Researcher: How does a nanobody grip a surface where acidic side chains sit among hydrophobic ones, beside a strand with exposed backbone? That is the problem at this site on acylphosphatase from Chitinophagaceae.

The target sequence is MQKTVAITVRGKVQGVWFRRYTLEKAQQLLLTGTVRNTPDGDVAVVATGTEDQLADFIEWCWMGSPKSKVTSVTVEDKELQKFEGFEVVR

The starting nanobody is QVQLVESGGGLVQAGASLRLSCAASGSISLYRIIAMGWYRQAPGKQRELVAAILDKTGGTNYADSVKGRFTISRDRAKNMVYLQMNSLKPEDTAVYYCNFLLLRGMRSYDSWGQGTQVTVSS

Computed backbone of the complex, before any changes:
Amino acid sequence: MQKTVAITVRGKVQGVWFRRYTLEKAQQLLLTGTVRNTPDGDVAVVATGTEDQLADFIEWCWMGSPKSKVTSVTVEDKELQKFEGFEVVR
Amino acid sequence: QVQLVESGGGLVQAGASLRLSCAASGSISLYRIIAMGWYRQAPGKQRELVAAILDKTGGTNYADSVKGRFTISRDRAKNMVYLQMNSLKPEDTAVYYCNFLLLRGMRSYDSWGQGTQVTVSS
């Protein structure tokens, strides 16, 4: 059973290879979707997968990339959206 | 409705230790706990993350200013999170808040306590 979520990651999360590590983690968890930097300094993810895969991914987002400093994570449930893979978007 | 109650704060001398506790009660069983943490806010400053612990993996994250001095831990069966604070310094003076990141229906909810004062005198 697939679900789609929007995740906002706040903190020192841009300029620290966050999106690259996100891509790698999403691929390990078999998630599809996108990750992008936002104009206000956050990282935004849209991800599709099972509830368990998504929960594991959300927990990972709290750790983030090695140089990141995550201070909050928020998650919104979304209508199911299908993606062909997981990609970094500008 | 989830309720968080912090305890263990107080006034201590520099170099002393304190242990903070946070208990979750109410409808907590209706949520998936993702992470638990401690934040602090000193007068005139923004609230900052002190330490977080991930529920499933037990991974931890600490602010640089407290690494090596503070230890976060949790008791998953009791829905409790703790902060052991050693080698306290005057700059640790703040109100300490616990926070749980909860999911229900793949939507996140932040639950916060009322805070406990920690004052460290030189």

Modeller: The structures and all effects on binding are computed predictions, not measurements. Numbering is sequential along each chain, without an antibody scheme. At the start, the binder's CDR1 and CDR2 loops meet the target helix carrying Ile58, Glu59 and Trp62, while CDR3 reaches both that helix and the strand around Val75.

Researcher: What does binder Ser29 to Glu do in CDR1?

Modeller: It ranks about the same as the start and is not kept. Neither side chain makes lasting contact with the target, so the new charge has no evident partner.

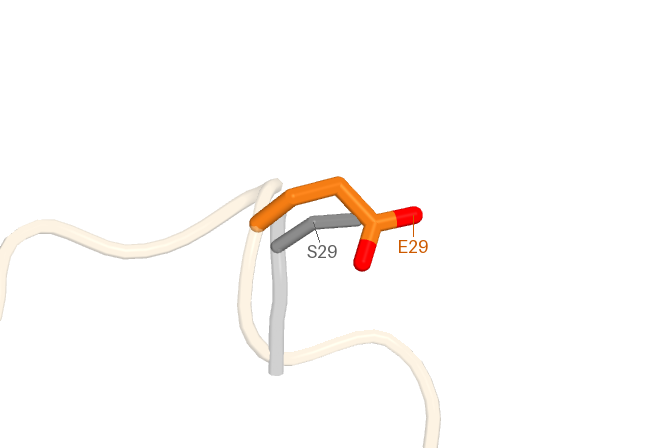
Binder Ser29 to Glu, old side chain gray and new orange, with no target residue (blue in close-ups) near enough to draw. Throughout, dashed lines are the polar contacts of just the one model drawn; some don't hold up in repeat predictions, and the text doesn't count them.

Researcher: And binder Ile34 to Tyr, also in CDR1?

Modeller: That scores below the start and is dropped. Ile34 rests against target Ile58 and Glu59. Tyrosine keeps Ile58 and hydrogen-bonds to the backbone of target Val73, but leaves Glu59. The binder also loses Arg32's salt bridge to target Asp52, Ala35's packing against Trp62 and a Thr57 hydrogen bond to Glu59, though its Leu49 gains target Thr71. The larger ring may displace neighbouring contacts.

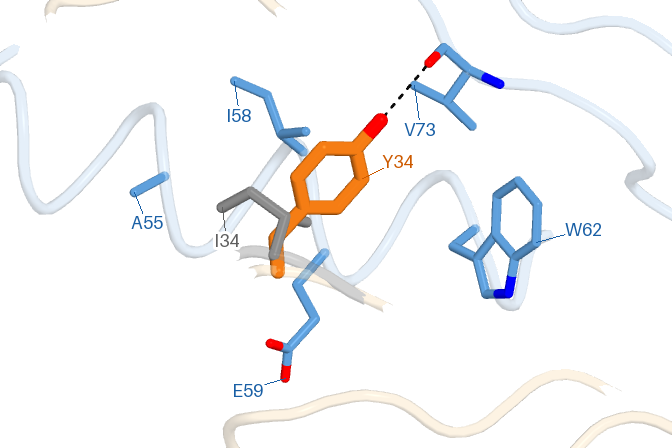
Binder Ile34 to Tyr, with target Ala55, Ile58, Glu59, Trp62 and Val73.

Researcher: What about binder Ser29 to Glu together with Leu54 to Gly in CDR2?

Modeller: The pair ranks far better and becomes the best design so far. Glu29 still has no steady contact and was neutral alone, which points to the glycine. Binder Leu54 lay against target Glu59, Trp62 and Met63, whereas glycine only grazes Glu59 and Met63. Binder Ile34 now reaches target Ala55 and binder Thr57 settles against Glu59, although binder Leu101 leaves Trp62. Removing bulk plausibly lets the loop fit the helix better.

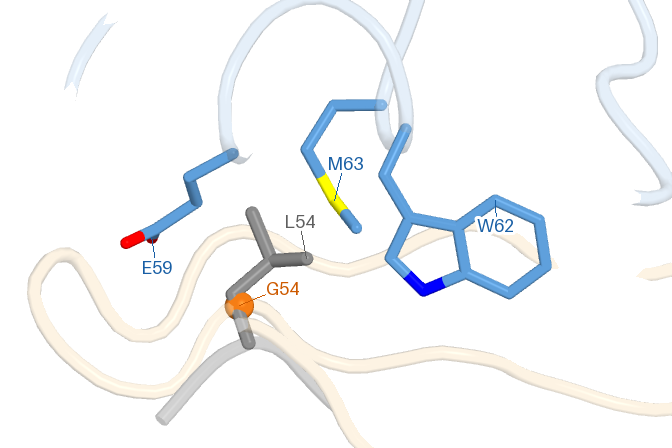
Binder Leu54 to Gly, with target Glu59, Trp62 and Met63.

Researcher: From there, how do binder Ala52 to Val and Asp55 to Tyr fare in CDR2?

Modeller: They are predicted to strengthen binding, and both carry forward. Valine, like alanine, sits against target Trp62, while binder position 55 only brushes target Glu59 before and after. Binder Leu101 regains Trp62, binder Leu49 meets target Thr71, and binder Asn61 hydrogen-bonds to the backbone of target Met63. Fuller packing on the tryptophan could help, as could removing a negative charge near Glu59, but the trial cannot separate them.

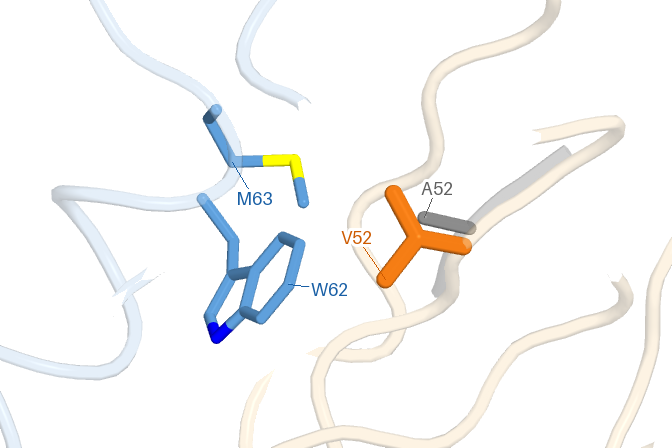
Binder Ala52 to Val, with target Trp62 and Met63.

Researcher: What happens with binder Leu101 to Asn in CDR3?

Modeller: It scores above the best design so far and is kept. Leucine offered only packing against target Trp62. Asparagine retains that and hydrogen-bonds to both Trp62 and the backbone of target Val73, so an amide seems to satisfy polar groups that leucine cannot. Binder Leu103 also gains target Ala55, and binder Met106 gains target Lys3 and a backbone hydrogen bond with Asp77.

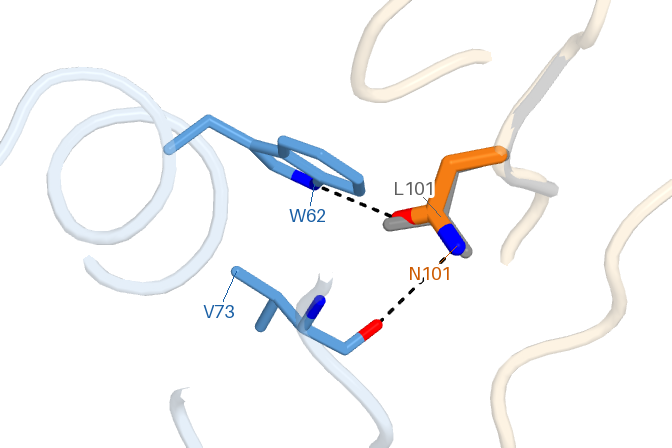
Binder Leu101 to Asn, with target Trp62 and Val73.

Researcher: And binder Gly59 to Leu with Asn61 to Thr, in CDR2?

Modeller: The ranking hardly moves, so neither is kept. Both new side chains lie against target Met63, which the glycine only skimmed, but Asn61's hydrogen bond to its backbone goes. The gain and loss may cancel, or both may matter little.

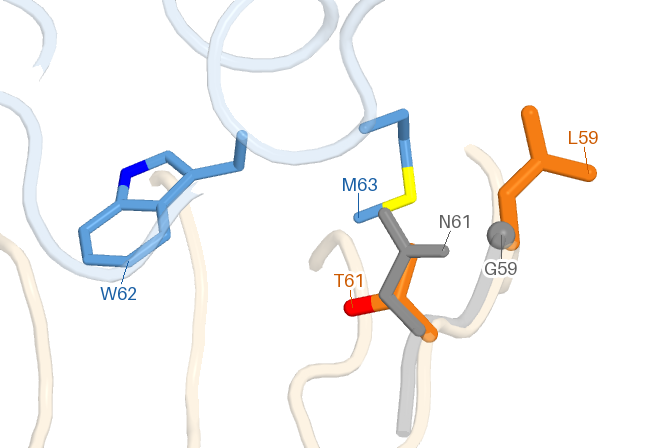
Binder Asn61 to Thr and Gly59 to Leu, with target Trp62 and Met63.

Researcher: What about binder Gly59 to Trp, with Ser108 to Met in CDR3?

Modeller: The predicted effect is negative, and both are dropped. Tryptophan covers target Trp62 and Met63. Methionine lies along target Val73, Thr74 and Val75, but lacks serine's hydrogen bonds to the Val75 backbone. Binder Tyr39 loses its bond to target Thr71, and binder Leu103 leaves target Ala55 and Ile58, although the backbone of binder Tyr55 gains a bond to Glu59. Disturbed strand pairing is a plausible cause, but either edit could be responsible.

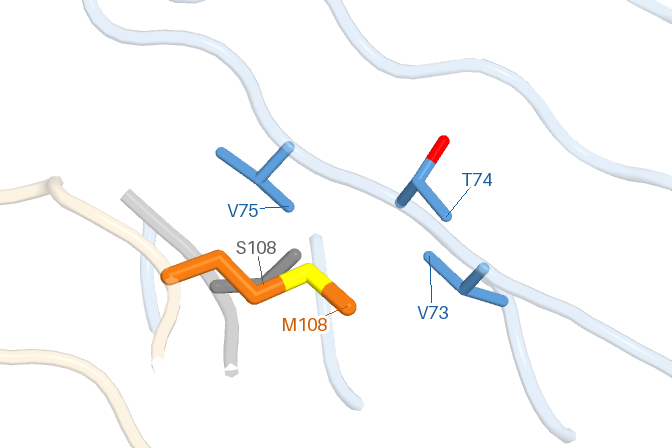
Binder Ser108 to Met, with target Val73, Thr74 and Val75.

Researcher: How do binder Tyr55 to Phe and Thr57 to Ala compare, in CDR2?

Modeller: They score about level with the best design so far, which stays. Either ring makes only glancing contact with target Glu59. Alanine gives up threonine's side-chain hydrogen bond and packing with Glu59 but keeps the backbone bond, suggesting that those side-chain contacts are dispensable.

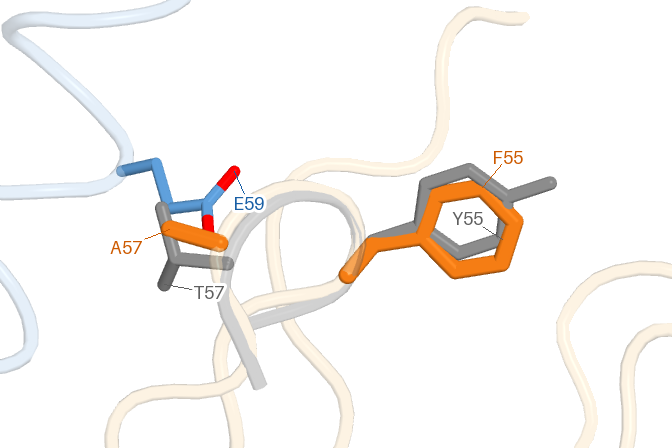
Binder Thr57 to Ala and Tyr55 to Phe, with target Glu59.

Researcher: And binder Gly54 to His in CDR2, with Leu103 to Ser in CDR3?

Modeller: That ranks far worse and is discarded. Gly54 lay lightly beside target Glu59 and Met63, while Leu103 spanned target Ala55, Ile58 and Val75. The variant cannot be placed reliably on the target, so its contacts are unknown. Histidine might crowd the helix and serine might remove a hydrophobic link between helix and strand, but neither edit is isolated.

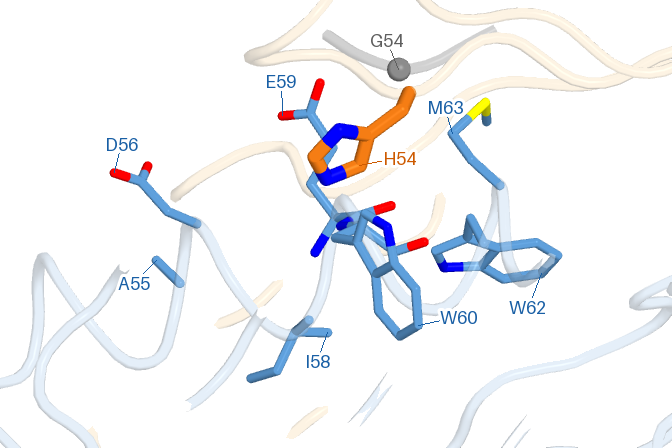
Binder Gly54 to His, laid onto the earlier design's pose, with target residues including Glu59, Trp62 and Met63.

Researcher: What comes of binder Thr60 to Trp in CDR2 and Met106 to Gln in CDR3?

Modeller: Predicted binding is essentially unchanged, and neither stays. Position 60 scarcely reaches target Met63 either way. Glutamine keeps methionine's contacts with target Lys3 and Val5 and the backbone bond with Asp77. It trades packing against target Glu51 and Leu54 for a hydrogen bond to Glu51 and packing against Asp77, while binder Ser108 loses target Thr74. This spot appears to accept a long polar side chain too.

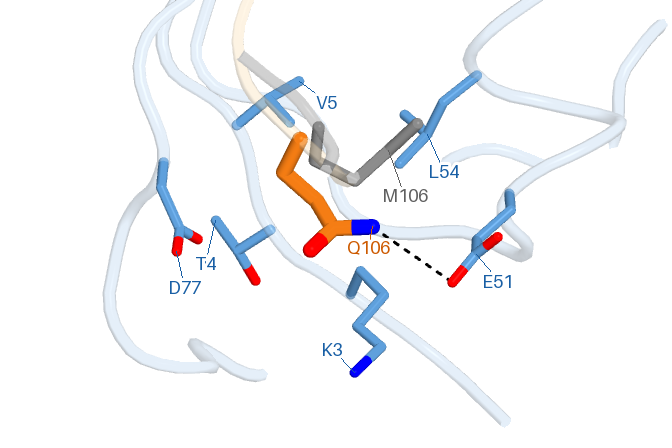
Binder Met106 to Gln, with target residues including Lys3, Val5, Glu51, Leu54 and Asp77.

Researcher: What does binder Ile34 to Trp do in CDR1?

Modeller: It scores far below the best design so far, so isoleucine stays. Tryptophan keeps target Ile58 and Glu59 and adds Trp62 and Val73, but loses Ala55. Binder Leu103 comes off target Ala55 and Val75, and binder Leu49 off Thr71, though binder Asn61 gains a bond to the Trp62 backbone. As with tyrosine, a large ring here seems to make its contacts at the expense of the surrounding fit.

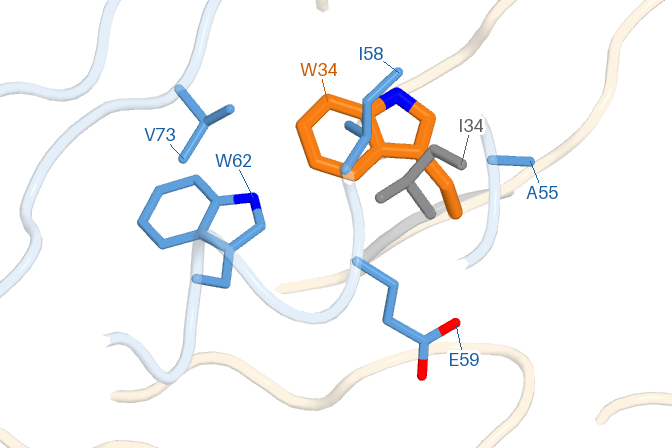
Binder Ile34 to Trp, with target Ala55, Ile58, Glu59, Trp62 and Val73.

Researcher: And binder Ser108 to Thr in CDR3?

Modeller: The predicted effect is neutral, and serine stays. Threonine preserves the hydrogen bonds and packing with target Val75, though it loses Thr74 and binder Leu103 leaves Val75. Unlike methionine, it retains a hydroxyl, which probably suits this strand edge.

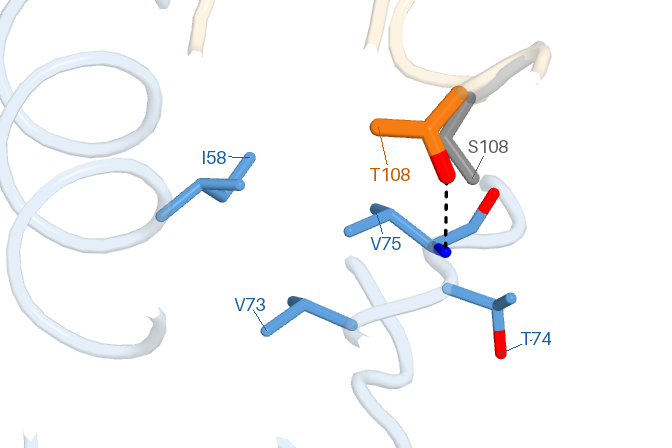
Binder Ser108 to Thr, with target Ile58, Val73, Thr74 and Val75.

Researcher: How about binder Lys56 to Asn in CDR2, with Gly105 to Asn in CDR3?

Modeller: They rank about the same and are not adopted. Asn56 loses lysine's salt bridge to target Asp56 but keeps the backbone hydrogen bond to Glu59. Binder position 105 stays at the fringe of target Asp77. The salt bridge seems to add little.

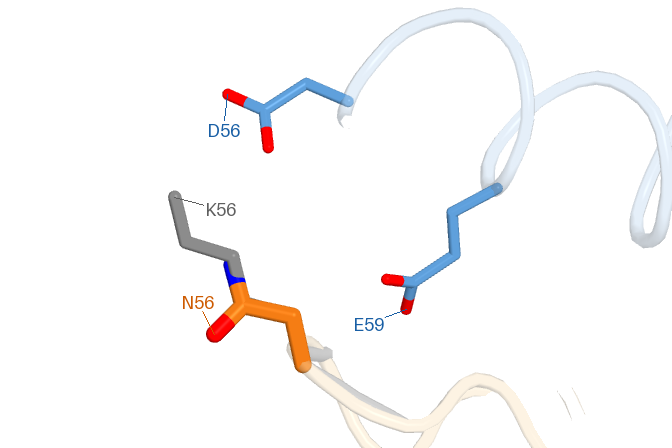
Binder Lys56 to Asn, with target Asp56 and Glu59.

Researcher: And binder Lys56 to Thr alone?

Modeller: It scores about level, so lysine remains. Threonine keeps the backbone bond to target Glu59 and exchanges the salt bridge with target Asp56 for a side-chain hydrogen bond to Glu59, with no evident net gain.

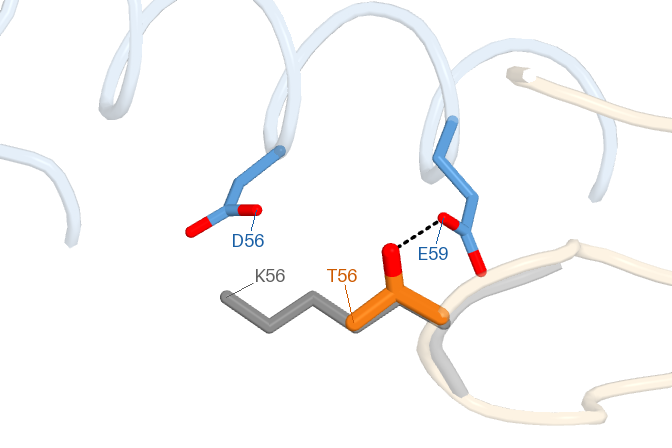
Binder Lys56 to Thr, with target Asp56 and Glu59.

Researcher: What about binder Thr60 to Leu in CDR2 and Arg107 to Met in CDR3?

Modeller: No real change in binding is predicted, and neither is kept. Leucine, like threonine, only grazes target Met63. Arg107's salt bridge, with target Asp77 in the best design so far, gives way to packing against Glu76 and Asp77. Binder Asn61 gains bonds to the backbones of target Trp62 and Val70, while binder Leu103 loses Ala55. These changes may offset each other.

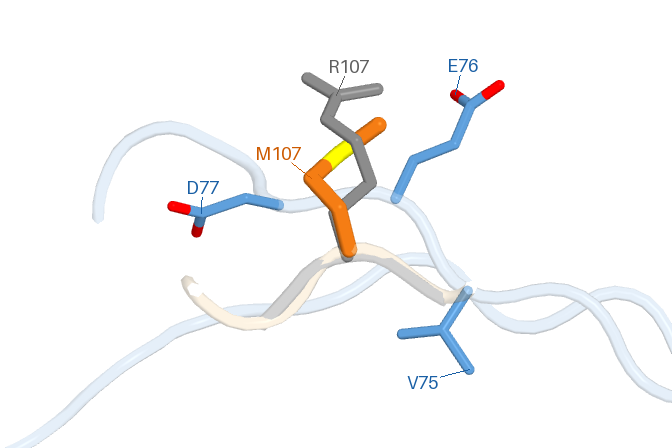
Binder Arg107 to Met, with target Val75, Glu76 and Asp77.

Researcher: How does binder Lys56 to Gln fare?

Modeller: It ranks about the same and is not carried forward. The salt bridge to target Asp56 goes, and the backbone bond to Glu59 persists. With asparagine and threonine also tolerated, the charge looks optional, perhaps because water competes for it.

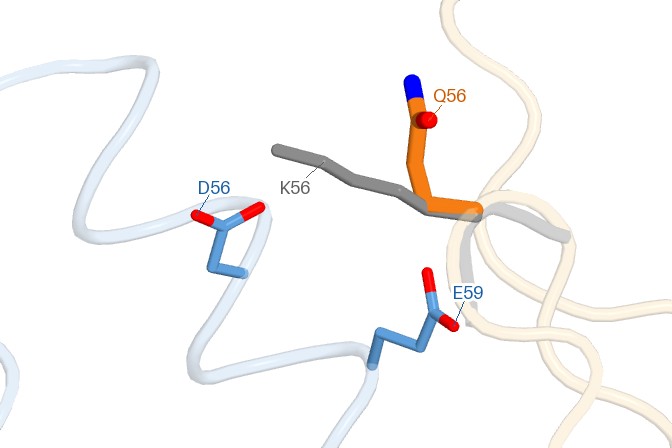
Binder Lys56 to Gln, with target Asp56 and Glu59.

Researcher: Which design is best overall?

Modeller: The one carrying Ser29 to Glu, Ala52 to Val, Leu54 to Gly, Asp55 to Tyr and Leu101 to Asn. It ranks far better than the start, and its interface is predicted with confidence.

Its sequence is QVQLVESGGGLVQAGASLRLSCAASGSIELYRIIAMGWYRQAPGKQRELVAVIGYKTGGTNYADSVKGRFTISRDRAKNMVYLQMNSLKPEDTAVYYCNFNLLRGMRSYDSWGQGTQVTVSS

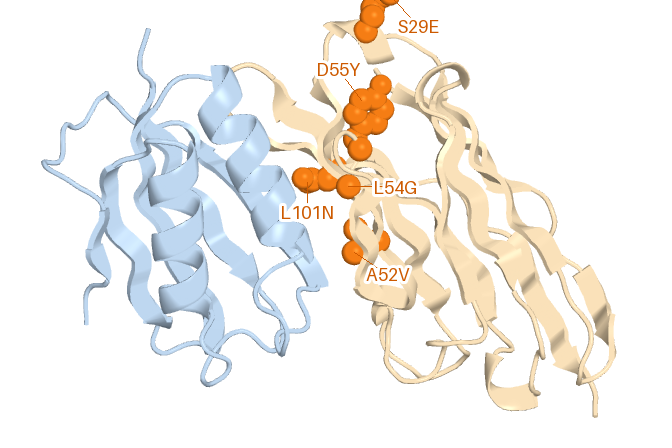
The whole final complex, target pale blue and binder pale orange, with side chains that differ from the start as orange spheres.

Researcher: So what does this target want from a binder?

Modeller: The predictions favor compact residues against the helix: glycine at binder position 54 and isoleucine at 34. Around target Trp62, they favor binder Asn101, which combines packing with hydrogen bonds. Binder Ala35 and Val52 supply small nonpolar contacts there, and Leu103 links helix to strand, though their separate contributions are untested.

Along the strand, the favored design hydrogen-bonds to the target backbone through binder Tyr39, Asn101, Met106 and Ser108, with either serine or threonine suiting position 108. The salt bridges from binder positions 56 and 107 appear replaceable.

The clearest thing to avoid is a large aromatic at binder position 34. Bulk at 54 also looks unfavorable, while serine at 103, tryptophan at 59 and methionine at 108 are suspect only from paired edits. Added contacts seem to help only when the surrounding fit survives.